# Designing a nanobody against the Peregrin bromodomain

The starting design is a 119-residue nanobody (VHH) with no reliably modelled position on its target, the bromodomain of human Peregrin.

Target sequence: MQLTPFLILLRKTLEQLQEKDTGNIFSEPVPLSEVPDYLDHIKKPMDFFTMKQNLEAYRYLNFDDFEEDFNLIVSNCLKYNAKDTIFYRAAVRLREQGGAVLRQA

Starting nanobody: QLQLVETGGGLVKPGGSLRLSCVVSGFTVSSYLMAWVRQAPGKELEWVSSIRANEGSTYYEDSVKGRFTISTDNAKNTLYLQMSSLKPEDTAVYYCARLHQALSPGHYWGQGTQVTVSS

Here is the predicted structure of the unmutated complex.
Amino acid sequence: MQLTPFLILLRKTLEQLQEKDTGNIFSEPVPLSEVPDYLDHIKKPMDFFTMKQNLEAYRYLNFDDFEEDFNLIVSNCLKYNAKDTIFYRAAVRLREQGGAVLRQA
Amino acid sequence: QLQLVETGGGLVKPGGSLRLSCVVSGFTVSSYLMAWVRQAPGKELEWVSSIRANEGSTYYEDSVKGRFTISTDNAKNTLYLQMSSLKPEDTAVYYCARLHQALSPGHYWGQGTQVTVSS
């Protein structure tokens, strides 16, 4: 199994993406007990902790699948939250700064 | 079991200072994204400031930058908001909260402490 260089790249990229999450808003799953309507709006919740778990479970076998989950973090937040909230603005900023990280990877 | 208790509110004149405290039990403050949010009469909840103490990150709403400072005392499991140069528009109930990807009232919020800035 020669996944080690690829997994090292993904771990580094994930750390760089998390560094762009100012305020650590996306570091953990939305607690569904506190937001019971969340799944009515969001089909696949995502966050950086879940991405780390997926990475270490070998669920990212190519970069596109990794990038898709990062894009879900952003798009879920933009969909669920109103445009004038700190959450929406944080997702816009993460899209911009995380996009730069992904292009350099 | 999970409890967040805010104190330190009160009546203060414009330009004054207050320090809000939030004593947390049931989880370790430094392990989570913590925030102060406020609600002025007749208005929606407004995020004020956030901190993740283990990562040293602080974050402020534009209207409070330079006037408010968020911090923790990890030994006391306590979150603080030092407020200075207070203005009448800072009048609100201030809540201590554990945040996630959505702002939601719930059991990770305190009962609130009233701050009134008035001549």

All structures and outcomes here are computed, and none comes from an assay. Residues are numbered sequentially along each chain, not by an antibody scheme. Each variant is built on and compared with the incumbent, the best design so far.

## 1. L99F+S104P+G106F

Problem: These changes lie in the binder's CDR3 loop, whose contacts are unknown. Would dropping L99F+S104P+G106F mean missing a better binder?

Solution: No, it is predicted to bind about the same, and the starting design stays. Its placement on the target remains uncertain.

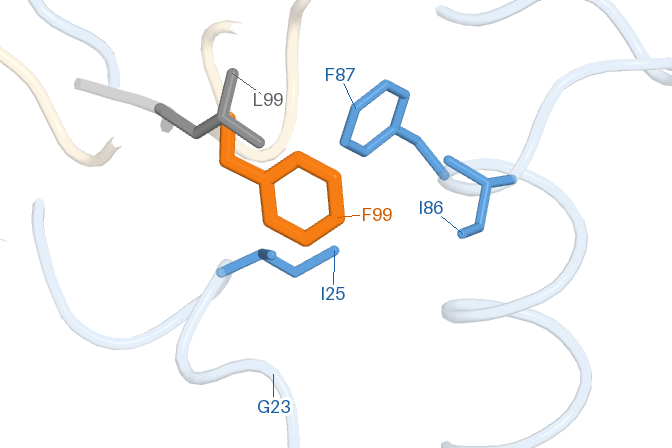
L99F near target G23, I25, I86 and F87, with the old side chain gray, the new one orange and target residues blue. Here and below, any dashes link polar atoms that lie close in one sampled model; the discussion ignores those that don't recur across predictions.

## 2. S57L+A102Y+Y108N

Problem: Binder S57 is in CDR2 and A102 and Y108 are in CDR3, none with established contacts. Assess whether S57L+A102Y+Y108N damages binding.

Solution: It does; predicted binding suffers, and the changes are discarded. No dependable structure emerges to explain why.

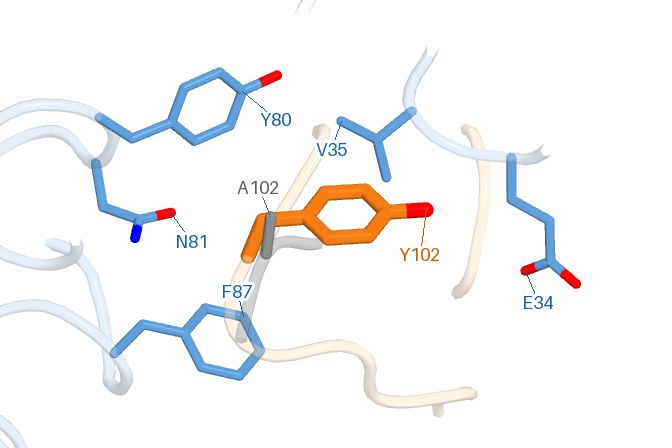
A102Y near target E34, V35, Y80, N81 and F87.

## 3. H100I+Q101F+L103F

Problem: Three CDR3 residues with unknown partners are exchanged for bulky hydrophobic ones. Rate H100I+Q101F+L103F for its effect on binding.

Solution: Harmful, according to the prediction, so the incumbent stays. The greasier loop still finds no clear site.

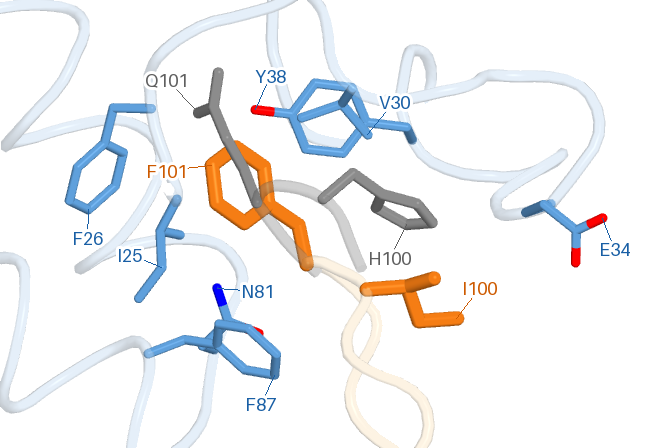
H100I+Q101F near target I25, F26, V30, E34 and F87.

## 4. S31Y+Y32R+Q101N

Problem: Binder S31 and Y32 in CDR1 and Q101 in CDR3 have no assigned contacts. Does S31Y+Y32R+Q101N show enhanced affinity over the incumbent?

Solution: No, modelled affinity is diminished, and the variant is set aside. Its placement is too uncertain to suggest a cause.

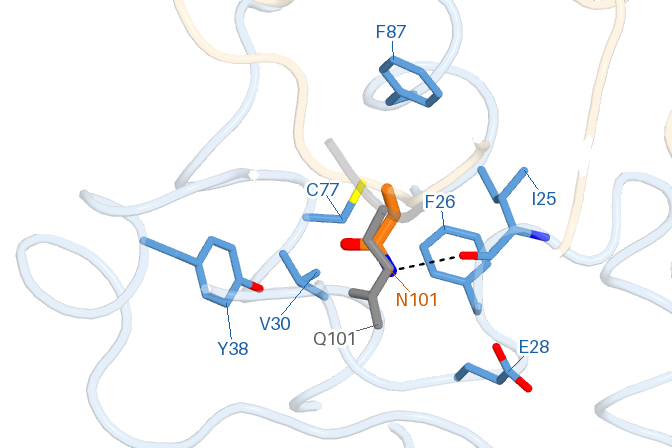
Q101N near target I25, F26, V30, C77 and F87.

## 5. Y32N+R52Y+Q101M

Problem: One residue changes in each CDR, again with no known partners. Is binding impaired by Y32N+R52Y+Q101M?

Solution: Yes, computed binding is impaired, and the incumbent stays. The complex remains unresolved, so contacts offer no explanation.

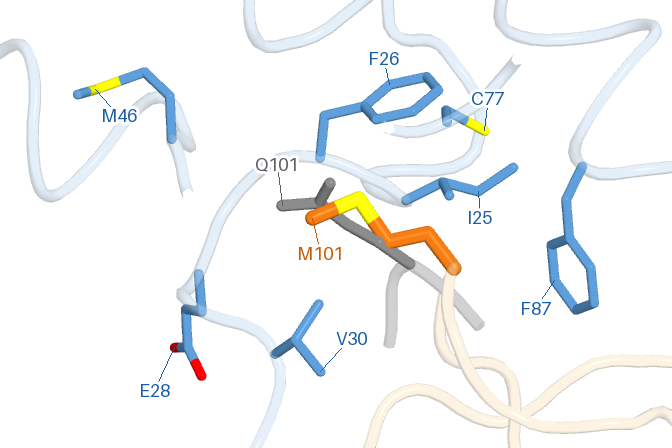
Q101M near target F26, V30, M46, C77 and F87.

## 6. E55K+L99F+H100V

Problem: A charge reverses in CDR2, while CDR3 trades leucine for phenylalanine and histidine for valine. The old residues have no defined contacts. Is E55K+L99F+H100V expected to increase affinity?

Solution: Yes, a large increase is expected, and this becomes the incumbent. The binder now has a definite site. Its K55 forms a salt bridge with target E28, its F99 nestles against target I25, I86 and F87, and its V100 rests on target P31.

Charge pairing and hydrophobic fit plausibly work together, but this variant cannot apportion credit. L99F also appears in variant 1, without a gain.

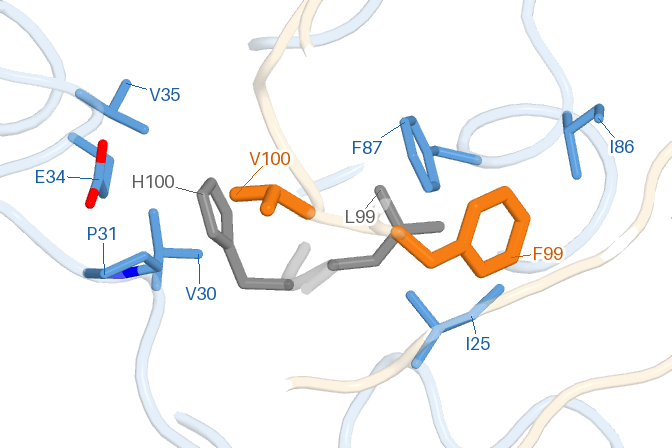
L99F+H100V near target I25, P31, I86 and F87.

## 7. G106A

Problem: Binder G106, in CDR3, makes no lasting target contact, and alanine adds one methyl group. Would skipping G106A mean missing a better binder?

Solution: No, drop it; predicted binding declines sharply, and the binder loses its definite placement. Direct contacts do not explain this. Perhaps the loop, with its present sequence, needs a backbone shape that glycine adopts more easily.

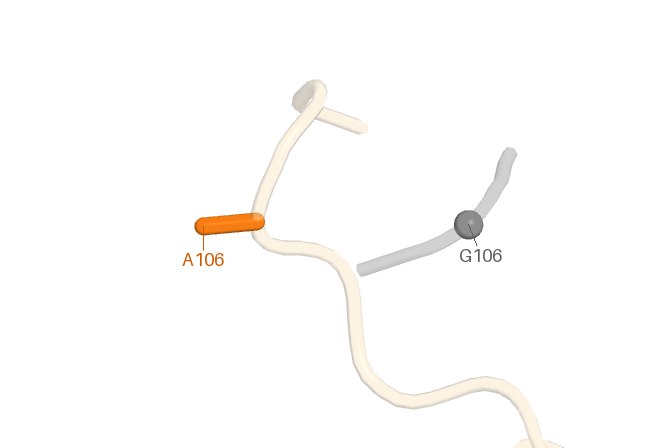
G106A, with the old binder laid onto the new pose and no target residue close enough to draw.

## 8. V100H

Problem: Binder V100, in CDR3, lies against target P31. Assess whether restoring histidine with V100H damages binding.

Solution: It does; predicted binding suffers greatly, so valine stays. H100 still meets target P31, but contacts shift elsewhere. Binder L33, R98 and Q101 gain contacts with target N24, E34 and N81, respectively. In the binder's framework, V37 and L45 leave target I86, and E44 stops packing against target R89.

The larger, more polar histidine may force the binder to sit differently. This lone reversal shows that valine matters to the gain in variant 6.

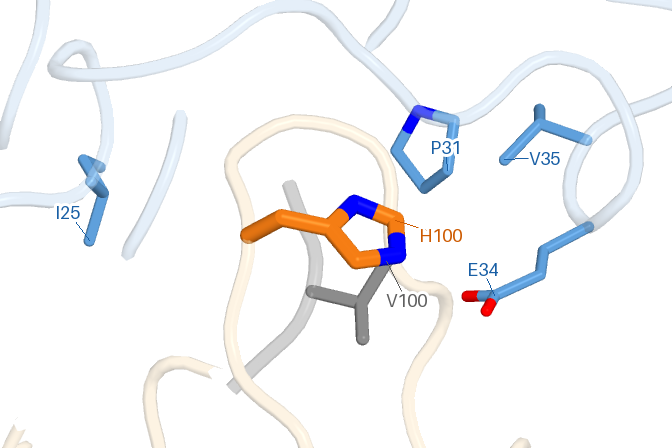
V100H near target I25, P31, E34 and V35.

## 9. S104P+G106A

Problem: Neither S104 nor G106 in CDR3 consistently touches the target, and both replacements restrict the backbone. Rate S104P+G106A.

Solution: Beneficial in the prediction, and the pair joins the incumbent. Neither new residue holds a target contact. Binder R52 gains packing against target E28, while binder Q101 gains a hydrogen bond to target N81 and loses packing against target F26.

The benefit probably comes through loop shape. Since G106A alone is strongly unfavorable, P104 may set a conformation that accommodates alanine.

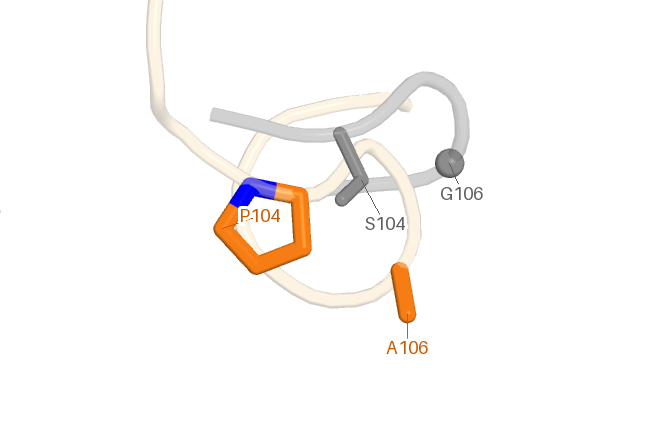
S104P+G106A, with no target residue close enough to draw.

## 10. R52K+V100I

Problem: Binder R52, in CDR2, hydrogen-bonds to target N24 and S27, lies against N24 and E28, and forms a salt bridge with E28. Binder V100 touches target P31. Does R52K+V100I show enhanced affinity?

Solution: No, computed affinity is diminished, and neither change is kept. K52 retains only the salt bridge, while I100 still meets target P31. Binder A102 loses its backbone hydrogen bond to target N81, binder L103 leaves target E34, and binder Q101 regains target F26.

Lysine's fewer hydrogen bonds or isoleucine's extra bulk could be responsible; the two are not separated here.

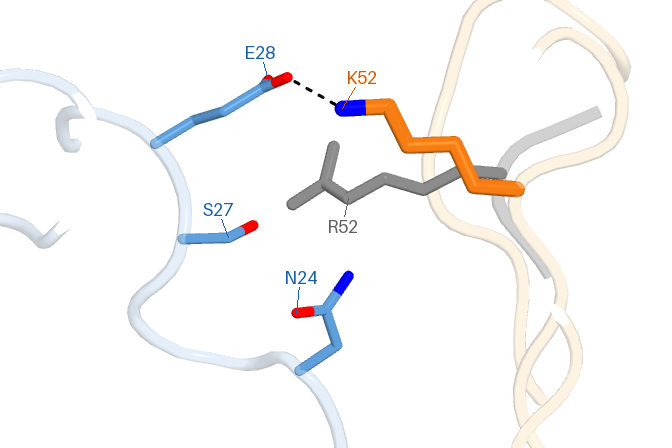
R52K near target N24, S27 and E28.

## 11. K55E+V100H

Problem: Binder K55 pairs with target E28, and binder V100 rests on target P31. Is binding impaired by the double reversion K55E+V100H?

Solution: Yes, predicted binding is severely impaired, so the incumbent stays. No reliable placement survives. Glutamate may repel target E28, but V100H alone is very damaging in variant 8, so the charge's share is unknown.

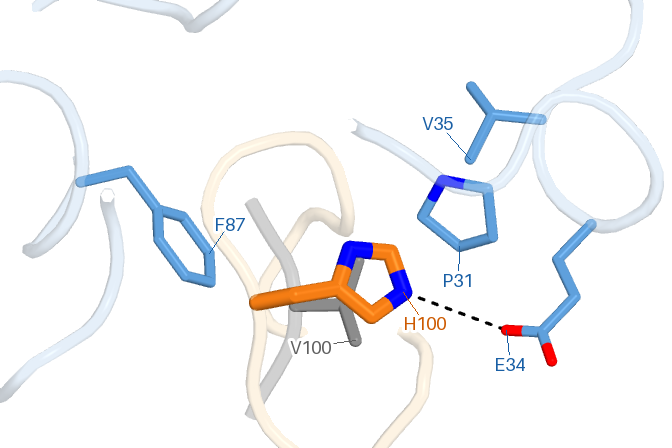
V100H near target P31, E34, V35 and F87.

## 12. R52D+Y59H

Problem: In CDR2, binder R52 engages target N24, S27 and E28, while binder Y59 touches and hydrogen-bonds to target N24. Is R52D+Y59H expected to increase affinity?

Solution: No; a large decrease is expected, and the pair is discarded. The binder's position becomes uncertain. A short, negative aspartate near target E28 is a plausible cause, though Y59H may contribute.

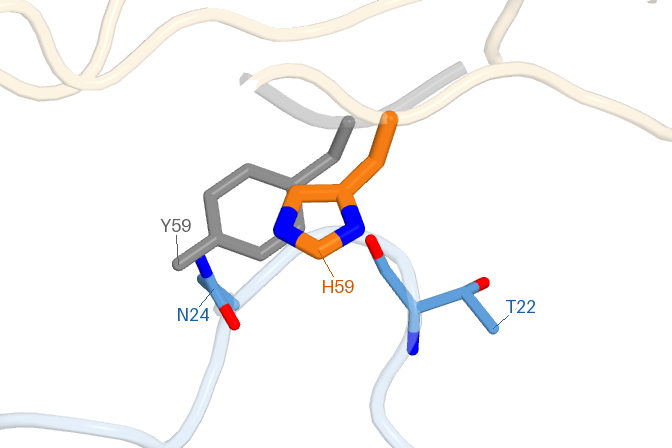
Y59H near target T22 and N24.

## 13. A102G

Problem: Binder A102, in CDR3, sits against target V35, Y38 and Y80, and its backbone hydrogen-bonds to target N81. Would leaving out A102G mean missing a better binder?

Solution: Yes, keep it; it is predicted to bind slightly better and becomes the incumbent. G102 only grazes target V35, Y80 and N81. Binder Q101 also loses contact with target C77, and binder Y108 loses a hydrogen bond to target E34.

These losses do not explain the small gain. Glycine might relieve crowding or backbone strain.

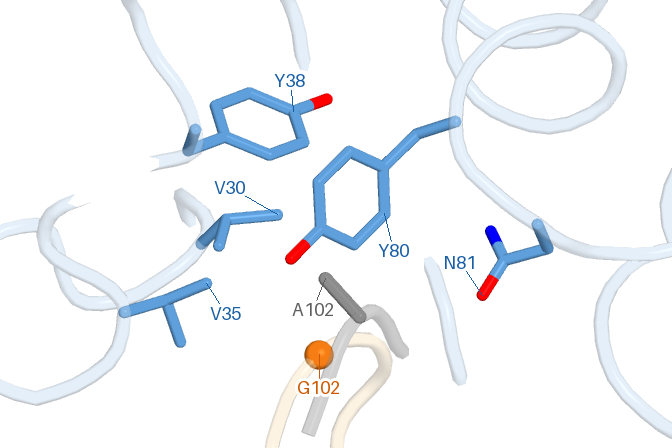
A102G near target V30, V35, Y38, Y80 and N81.

## 14. R52Q+Y59Q

Problem: Binder R52 bonds with target N24, S27 and E28, and binder Y59 with target N24. Assess whether placing two neutral amides in CDR2, R52Q+Y59Q, damages binding.

Solution: It doesn't; predicted binding is about the same, and the incumbent stays. Q52 only brushes target E28, but Q59 lies against target T22 and N24 and hydrogen-bonds to G23 and N24. Binder S50 gains packing against target G23, while binder V37 and L45 leave target I86.

The added contacts of Q59 may offset those lost with arginine.

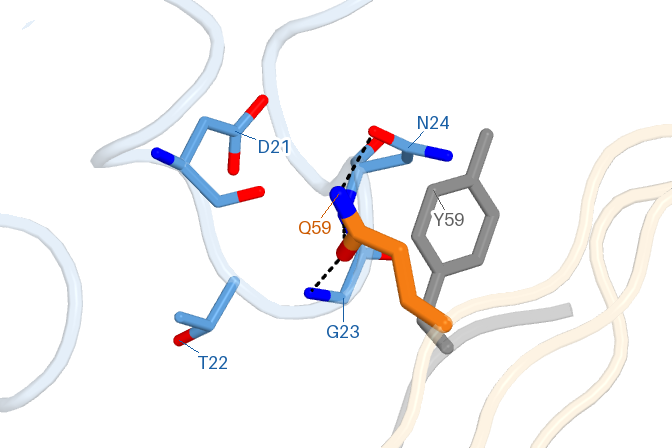
Y59Q near target D21, T22, G23 and N24.

## The final design and what the target favors

The best design is variant 13, which carries E55K+L99F+H100V+A102G+S104P+G106A. It is predicted to bind far better than the start, with a confidently modelled interface.

Final sequence: QLQLVETGGGLVKPGGSLRLSCVVSGFTVSSYLMAWVRQAPGKELEWVSSIRANKGSTYYEDSVKGRFTISTDNAKNTLYLQMSSLKPEDTAVYYCARFVQGLPPAHYWGQGTQVTVSS

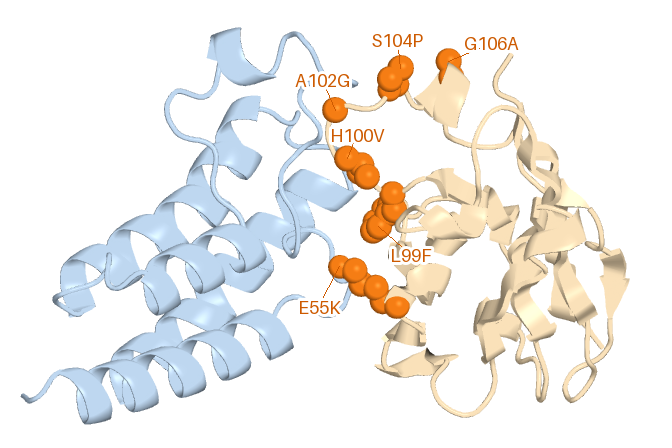
The final complex, with the target pale blue, the binder pale orange and side chains that differ from the start as orange spheres.

The predictions favor a hydrophobic center in the binder's CDR3: aromatic F99 against target I25, I86 and F87, and compact V100 against target P31. Binder Q101 adds packing against target V30 and F87 and an amide suited to target N81. Glycine is slightly preferred at binder position 102, and P104 with A106 appears to help through loop shape.

Around this center, they favor complementary charges and hydrogen bonds. Binder R52 and K55 pair with target E28, binder R98 with target E34, and binder E44 with target R89. Binder S50, R52 and Y59 hydrogen-bond to the target loop around G23 and N24, though glutamines at 52 and 59 together serve about equally well. The framework adds nonpolar packing, with V37 and L45 on target I86 and W47 on target T22 and G23.

In the binder, the predictions argue against histidine at 100, A106 without P104, and the pair R52K+V100I. Acidic residues facing target E28 also look unfavorable, although that evidence comes only from combined changes.